Q: The target is a DNA-binding LytR/AlgR family response regulator from Faecalicoccus acidiformans: MILKILILDDNKEESEKTKCLCEKILITCNIKYQIYLANSGNVYQHSLKNIDLMIMETKFDAIDGFELAKALRRRFPEIQLCFMTNDKDRTDQGYSVHALHYLYKSSQNDYLVSNLRTILYENYFIYSGFKDKRVSIYPIHYYEIYYVEYIDRHSRLHMRGRRDQNTTYSLHYWIKKLESTWFVQTYRSYIVNLLWVKQYDRKEKMITMSNGDKIPVSLMYRNHFESSYYKLKEMFAKKQGNYENTCYSFLSCCKHYFPLALDESITLAQKHNCPN

The starting design is a 68-residue minibinder: MLSKAELERLSRRLLEKLESIRRSGKIPTPEDIREFKSKNNIDELEFVEVIGALQKRGIDVIELMKKR

Predicted structure:
């Protein structure tokens, strides 16, 4: 999966700074990405329906960034919008942007990095997904899938918070579709969402999912599963620096939704071949 | 997305409006822009297309909204 980001700012220097900041975060987290730079004169030339996240200024000389955000919401409801601006608006009109993410470029670097990381993780792990009418008439987000099971010449998506989906797609189709995500094959008939692994028992070769389902890990897949699982745990186990006080920290939200983001001590003990 | 014909028409109308205001000795205001968008039933994204078309022709809408 490739996270597609468009940065919309008439100031080229500021656009490049924002791009560099995003790249630093995304590379550190091993997230594949494509970043496009646009300005108010050329943004319409981009294929906006293919953009996952737009990071945009609020202030442009001839246009209203908030009205542009409203127009984008109406025409591209799947695109996520984040404001990034230096302007601490001093007008009496005020900025009520709680429906959108809002970042100040003038913030201290560590604070800005932490909040931007939360937004990028949210877009990568929570809002990512696909539309396929052969699977469901509604969009499917990857975080809604516990695991894929292949049974009786059908594949079943075991879903979180909605009805399970049955399709005629092969397991090979899902292996290819999910290969660049955090899903990992553990058995010839199972592909597991690592975000929903509650417990891994290496001795019994079993995974317990957050919904209580138990899934085997065969020797053929064990090394790849363990490598991917512990790499993902490391990613979520890191503490935010000086920005622990942010109201909507994605890492804090991830710990609530994803049991993988556990205490560093528990994670390290499990990684080093400790019992269950 | 505006069609090529609509974009050309709207670009001309915007330029004519802004220049007409300047010929009267006034400076175009954000309200004049809002009125233009409303009368032509275009949203902000469509307006971005219009100002982009003018910029490609070497016409800077921002300069038309400033004192000389």
């Amino acid at each position: 999966m490739i996270l597609k980001i468009l940065i919309l700012d008439d100031n080229k220097e500021e656009s490049e700074k924002t791009k560099c900041l995003c790249e630093k975060i995304l590379i550190t987290c091993n997230i594949k990405y494509q970043i496009y730079l646009a300005n108010s004169g050329n943004v319409y030339q981009h294929s906006l329906k293919n953009i996952d996240l737009m990071i945009m200024e609020t202030k442009f000389d001839a246009i209203d960034g908030f009205e542009l955000a409203k127009a984008l919401r109406r025409r591209f409801p799947e695109i996520q919008l984040c404001f990034m601006t230096n302007d601490k608006d001093r007008t009496d009109q005020g900025y009520s942007v709680h429906a959108l993410h809002y970042l100040y470029k003038s913030s201290q670097n560590d604070y800005l990095v932490s909040n931007l990381r939360t937004i990028l993780y949210e877009n990568y792990f929570i809002y990512s997904g696909f539309k396929d009418k052969r699977v469901s008439i509604y969009p499917i987000h990857y975080y809604e899938i516990y695991y894929v099971e292949y049974i009786d010449r059908h594949s079943r998506l075991h879903m979180r918070g909605r009805r399970d989906q049955n399709t005629t797609y092969s397991l090979h189709y899902w292996i290819k579709k999910l290969e660049s995500t955090w899903f990992v094959q553990t058995y010839r008939s199972y592909i597991v969402n690592l975000l929903w692994v509650k417990q891994y028992d290496r001795k019994e070769k079993m995974i317990t999912m957050s919904n209580g389902d138990k899934i085997p890990v065969s020797l053929m897949y064990r090394n790849h599963f363990e490598s991917s699982y512990y790499k993902l745990k490391e990613m979520f186990a890191k503490k935010q620096g000086n920005y622990e006080n942010t109201c909507y920290s994605f890492l804090s939200c991830c710990k609530h939704y994803f049991p993988l983001a556990l205490d560093e001590s528990i994670t390290l003990a499990q990684k080093h071949n400790c019992p269950n | 997305m505006l069609s090529k014909a609509e974009l050309e028409r709207l670009s001309r109308r915007l330029l004519e409006k802004l220049e007409s205001i300047r010929r009267s000795g006034k400076i175009p205001t954000p309200e004049d822009i809002r009125e233009f968008k409303s009368k032509n039933n275009i949203d902000e994204l469509e307006f971005v297309e219009v100002i982009g078309a003018l910029q490609k022709r070497g016409i800077d809408v921002i300069e038309l909204m400033k004192k000389r």

Where do they meet?

A: On the target, helical residues Y44, L68, A71, L72 and R75 lie beside loops at positions 39–41 and 61–64. The binder covers this site mainly with helix 3. All structures and outcomes here are computed predictions, untested by experiment.

Q: What does D43N/E44I do? The binder's loop residue D43 touches target A71, while E44 in helix 3 lies against target I63, D64, E67 and L68, hydrogen-bonding to the D64 backbone.

A: Predicted affinity falls, and the model cannot place the mutant reliably. Two carboxylates disappear, and isoleucine cannot make that hydrogen bond, but either substitution could be responsible.

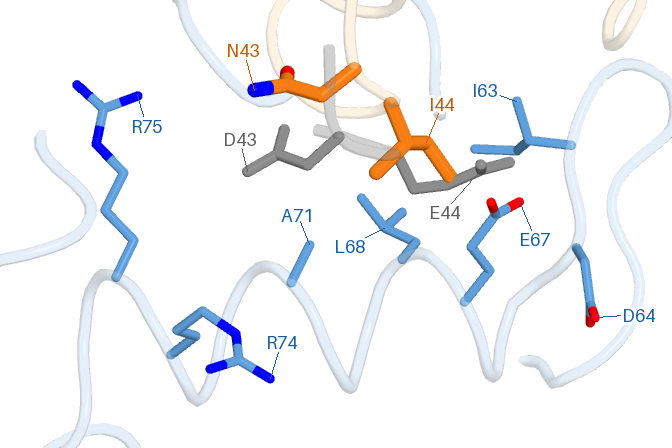
D43N/E44I near target D64, E67 and A71, with old side chains gray, new ones orange and target residues blue. The close-ups each come from a single predicted structure, whose polar contacts are dashed; the text goes by what most predictions agree on, which may be fewer bonds.

Q: And I51M/Q55Y, in helix 3? I51 grazes target A62 and I63, and Q55 grazes target G41.

A: Predicted affinity rises, making this the incumbent. M51 settles against target S40 and G41, and Y55 covers target G41, N42 and Q45. A flexible chain and a broad ring plausibly fit this polar surface more closely, though their contributions cannot be separated.

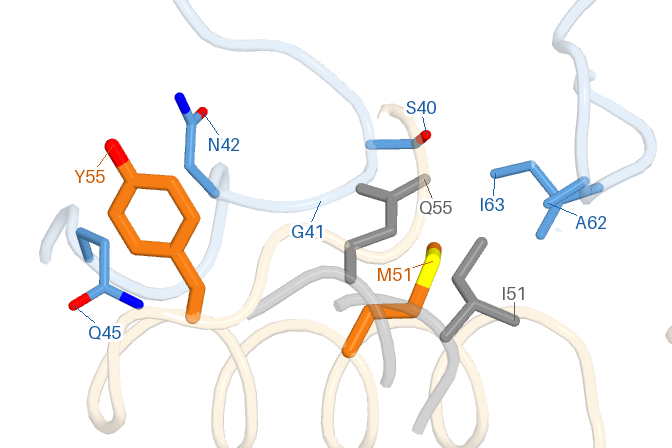
I51M/Q55Y beside target S40, G41, N42 and Q45.

Q: What about Y55L/K56N? Y55 has those contacts, and the neighboring K56 rests on target Q45.

A: The calculation disfavors it. N56 hydrogen-bonds to target Y44, but L55 finds no lasting contact, and binder L45 and V48 lose some packing. Leucine may be too short to replace the ring.

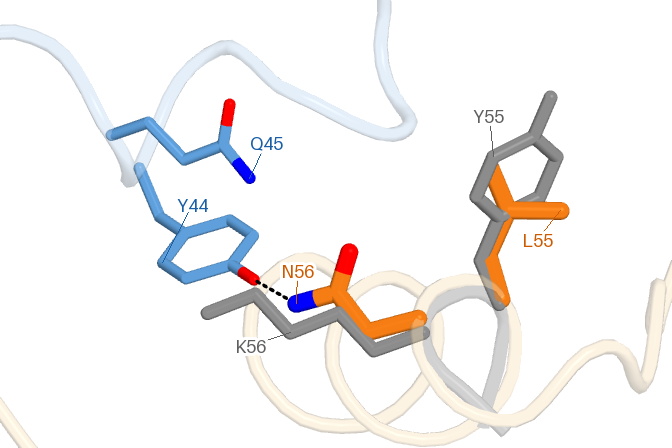
Y55L/K56N near target Y44 and Q45, with the old binder overlaid on the new pose.

Q: How does F47L/Y55K fare? In helix 3, F47 leans on target I63, and Y55 on target G41, N42 and Q45.

A: Predicted affinity is lower. L47 only brushes target I63, and K55 has no stable partner. Losing either aromatic surface could explain it, despite a new salt bridge from binder E46 to target R75.

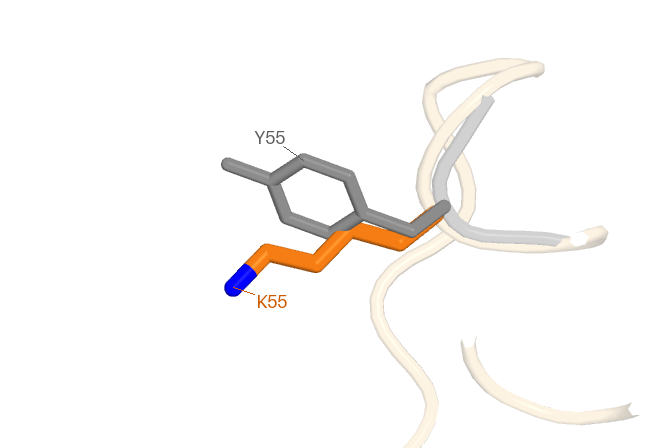
Y55K, with the old binder overlaid on the new pose and no target residue close enough to draw.

Q: What of E49Q/K56M? These helix 3 residues touch target Y44 and Q45, respectively.

A: The predicted effect is negative. Both replacements keep the same partners, so the contacts do not explain it.

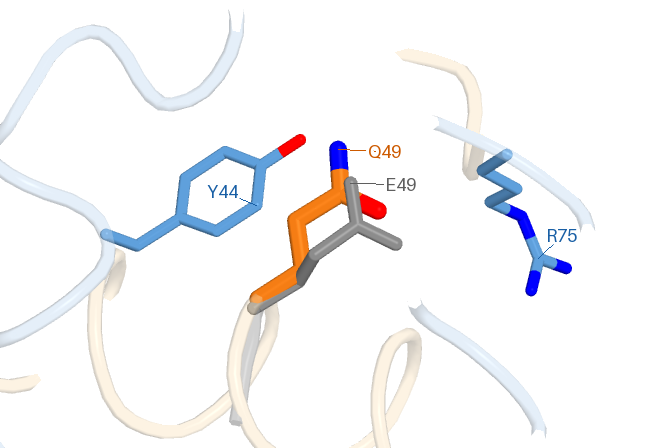
E49Q beside target Y44 and R75.

Q: And D43E/K56R? In the incumbent, D43 forms a salt bridge with target R74, and K56 meets target Q45.

A: Predicted affinity falls. E43 keeps the bridge, while R56 scarcely reaches target Q45. Both charges are preserved, so side-chain length or shape may matter.

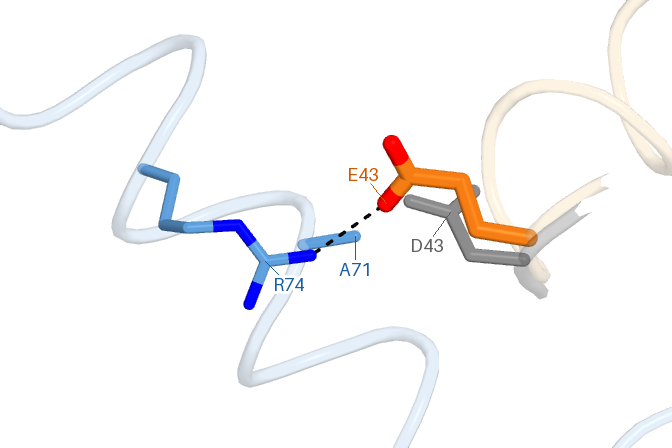
D43E beside target A71 and R74.

Q: What happens with L45F/K56N? L45, in helix 3, nestles among target Y44, L68, A71, L72, R75 and F76, while K56 touches target Q45.

A: Predicted affinity is about the same, so the incumbent stays. F45 trades target Y44 and A71 for target L48, and N56 hydrogen-bonds to target Q45. This largely hydrophobic patch seems to have room for a ring.

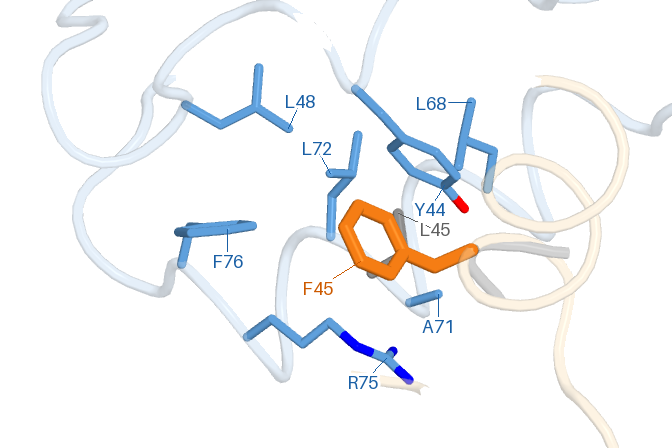
L45F among target L48, L68, L72, R75 and F76.

Q: What about E44Q/K56R? E44 still lies along target I63, D64, E67 and L68 with its hydrogen bond, and K56 against target Q45.

A: Predicted affinity falls sharply, and no dependable pose emerges. K56R left the pose intact in an earlier mutant, so suspicion falls on E44Q. Glutamine has nearly the same shape, suggesting that the carboxylate matters.

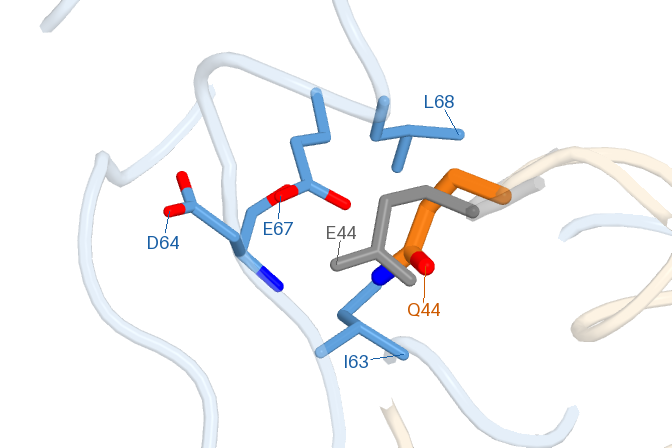
E44Q beside target I63, D64, E67 and L68.

Q: And Y55L/M65H? Y55 covers target G41, N42 and Q45, and M65 in helix 4 contacts target D61 and A62.

A: This mutant is disfavored by the calculation. L55 just skims target G41, and H65 just skims target D61. Every mutant lacking Y55 since its introduction has fared worse, which suggests the ring is useful, although each carries another substitution.

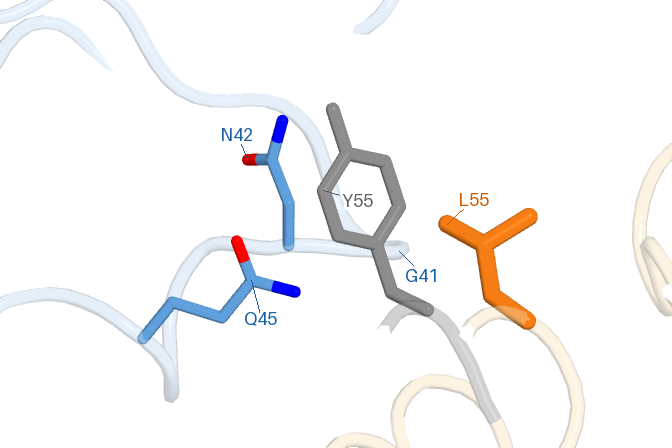
Y55L near target G41, N42 and Q45.

Q: What does K37L/E49F do? K37 in helix 2 lightly touches target A62 and I63, and E49 lies on target Y44.

A: Predicted affinity is lower. F49 stays on target Y44, but L37 holds no contact, and binder E44 loses its hydrogen bond and sits near the like-charged target E67. The cost may lie in poorer packing around target I63, which binder V48 also leaves.

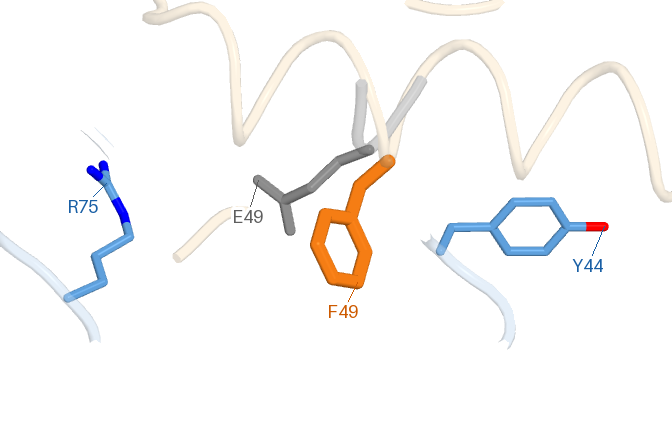
E49F beside target Y44 and R75.

Q: How about L45Y/E49M? L45 occupies the patch around target L68, L72 and F76, and E49 touches target Y44.

A: The predicted effect is roughly neutral, leaving the incumbent in place. Y45 keeps target L68, L72, R75 and F76, M49 hardly meets target Y44, and binder E46 bridges to target R75. Again a ring seems tolerated, though gains and losses may cancel.

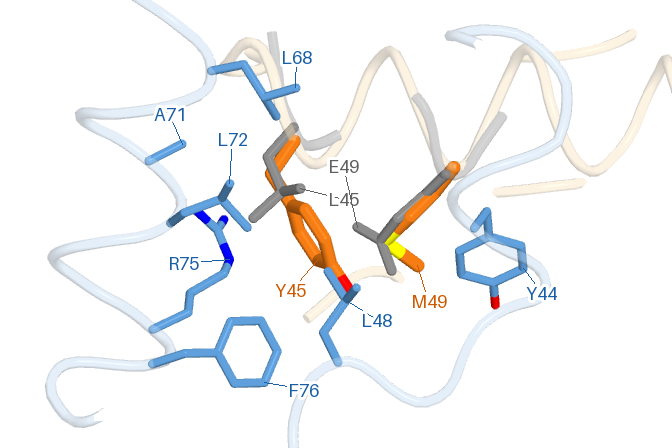
L45Y/E49M near target Y44, L68, L72, R75 and F76.

Q: And I33M/K37M, in helix 2? I33 rests on target A62, and K37 grazes target A62 and I63.

A: The calculation favors it, and it becomes the incumbent. M33 keeps target A62, while M37 packs against target I63. Methionine's unbranched, nonpolar chain may reach where leucine at 37 did not. Binder E44 loses its hydrogen bond here too, so that bond appears dispensable.

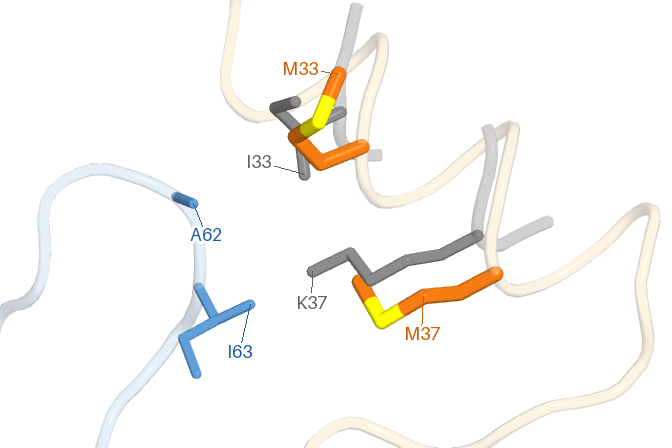
I33M/K37M beside target A62 and I63.

Q: What of P30I/G52L? P30 in helix 2 is in faint contact with target D61 and A62, and the backbone of G52 in helix 3 hydrogen-bonds to target Q45.

A: Predicted affinity is much lower. I30 now touches target A62 and I63, and L52 touches target Y44 and Q45, but the hydrogen bond is gone and binder V48 leaves target S40. Bulk at 52 may hold the helix away, or losing proline may disturb helix 2.

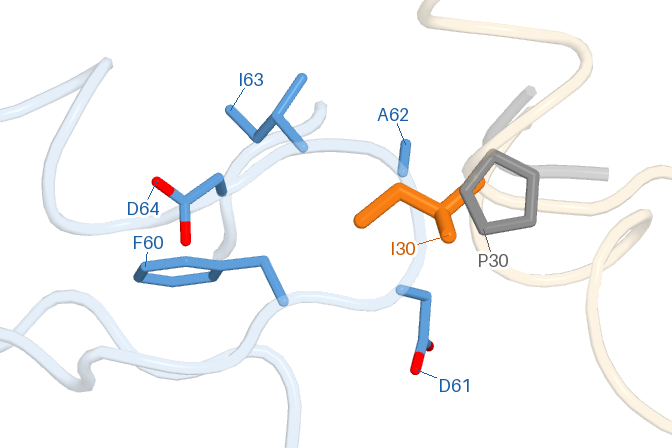
P30I beside target D61, A62 and I63.

Q: And N41G/I62L? The binder's loop residue N41 has no persistent target contact, and its I62 in helix 4 touches target D61.

A: Predicted affinity rises, and both substitutions are kept. Binder G41 also stays clear of the target, while L62 shifts onto target N39 and G41. Leucine's shape may suit that loop better, though glycine could help indirectly by letting the binder's own loop bend.

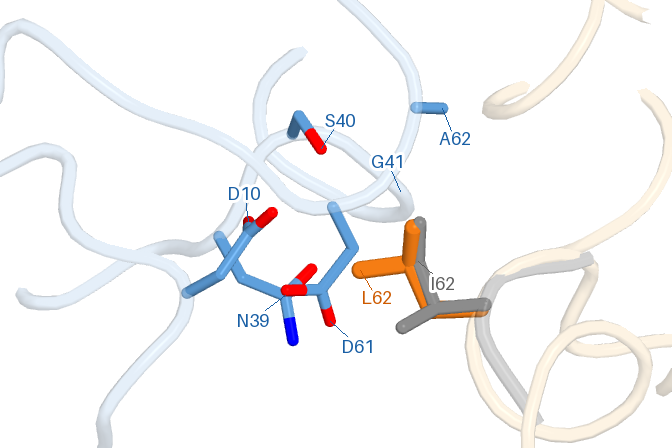
I62L near target N39, G41 and D61.

Q: Which design is best overall?

A: That one, carrying I33M/K37M/N41G/I51M/Q55Y/I62L. It has a confidently modelled interface and much higher predicted affinity than the start: MLSKAELERLSRRLLEKLESIRRSGKIPTPEDMREFMSKNGIDELEFVEVMGALYKRGIDVLELMKKR

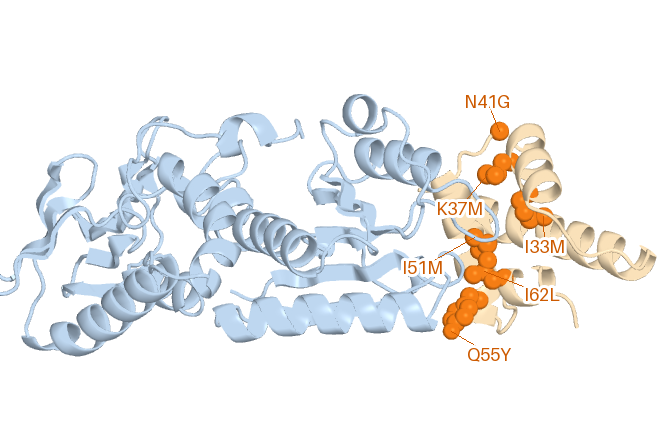
The final complex, with the target pale blue, the binder pale orange and side chains that differ from the start as orange spheres.

Q: What does this target want from a binder?

A: The predictions favor a helix with a hydrophobic residue at 45 against target L68, L72 and F76; leucine suffices, and rings bring no clear gain. They favor keeping glutamate at 44, with acidic binder residues 43 and 46 facing target R74 and R75.

Along the target's 39–45 stretch, the preferred binder offers V48, E49, M51, G52, Y55 and L62. Against target A62 and I63, it offers methionines at 33, 37 and 65, and phenylalanine at 47.

Substitutions were always paired, so individual assignments remain inferences. The calculations argue against neutralizing binder E44, replacing its Y55 with leucine or lysine, or combining bulk at 52 with loss of P30. New contacts alone do not guarantee higher predicted affinity.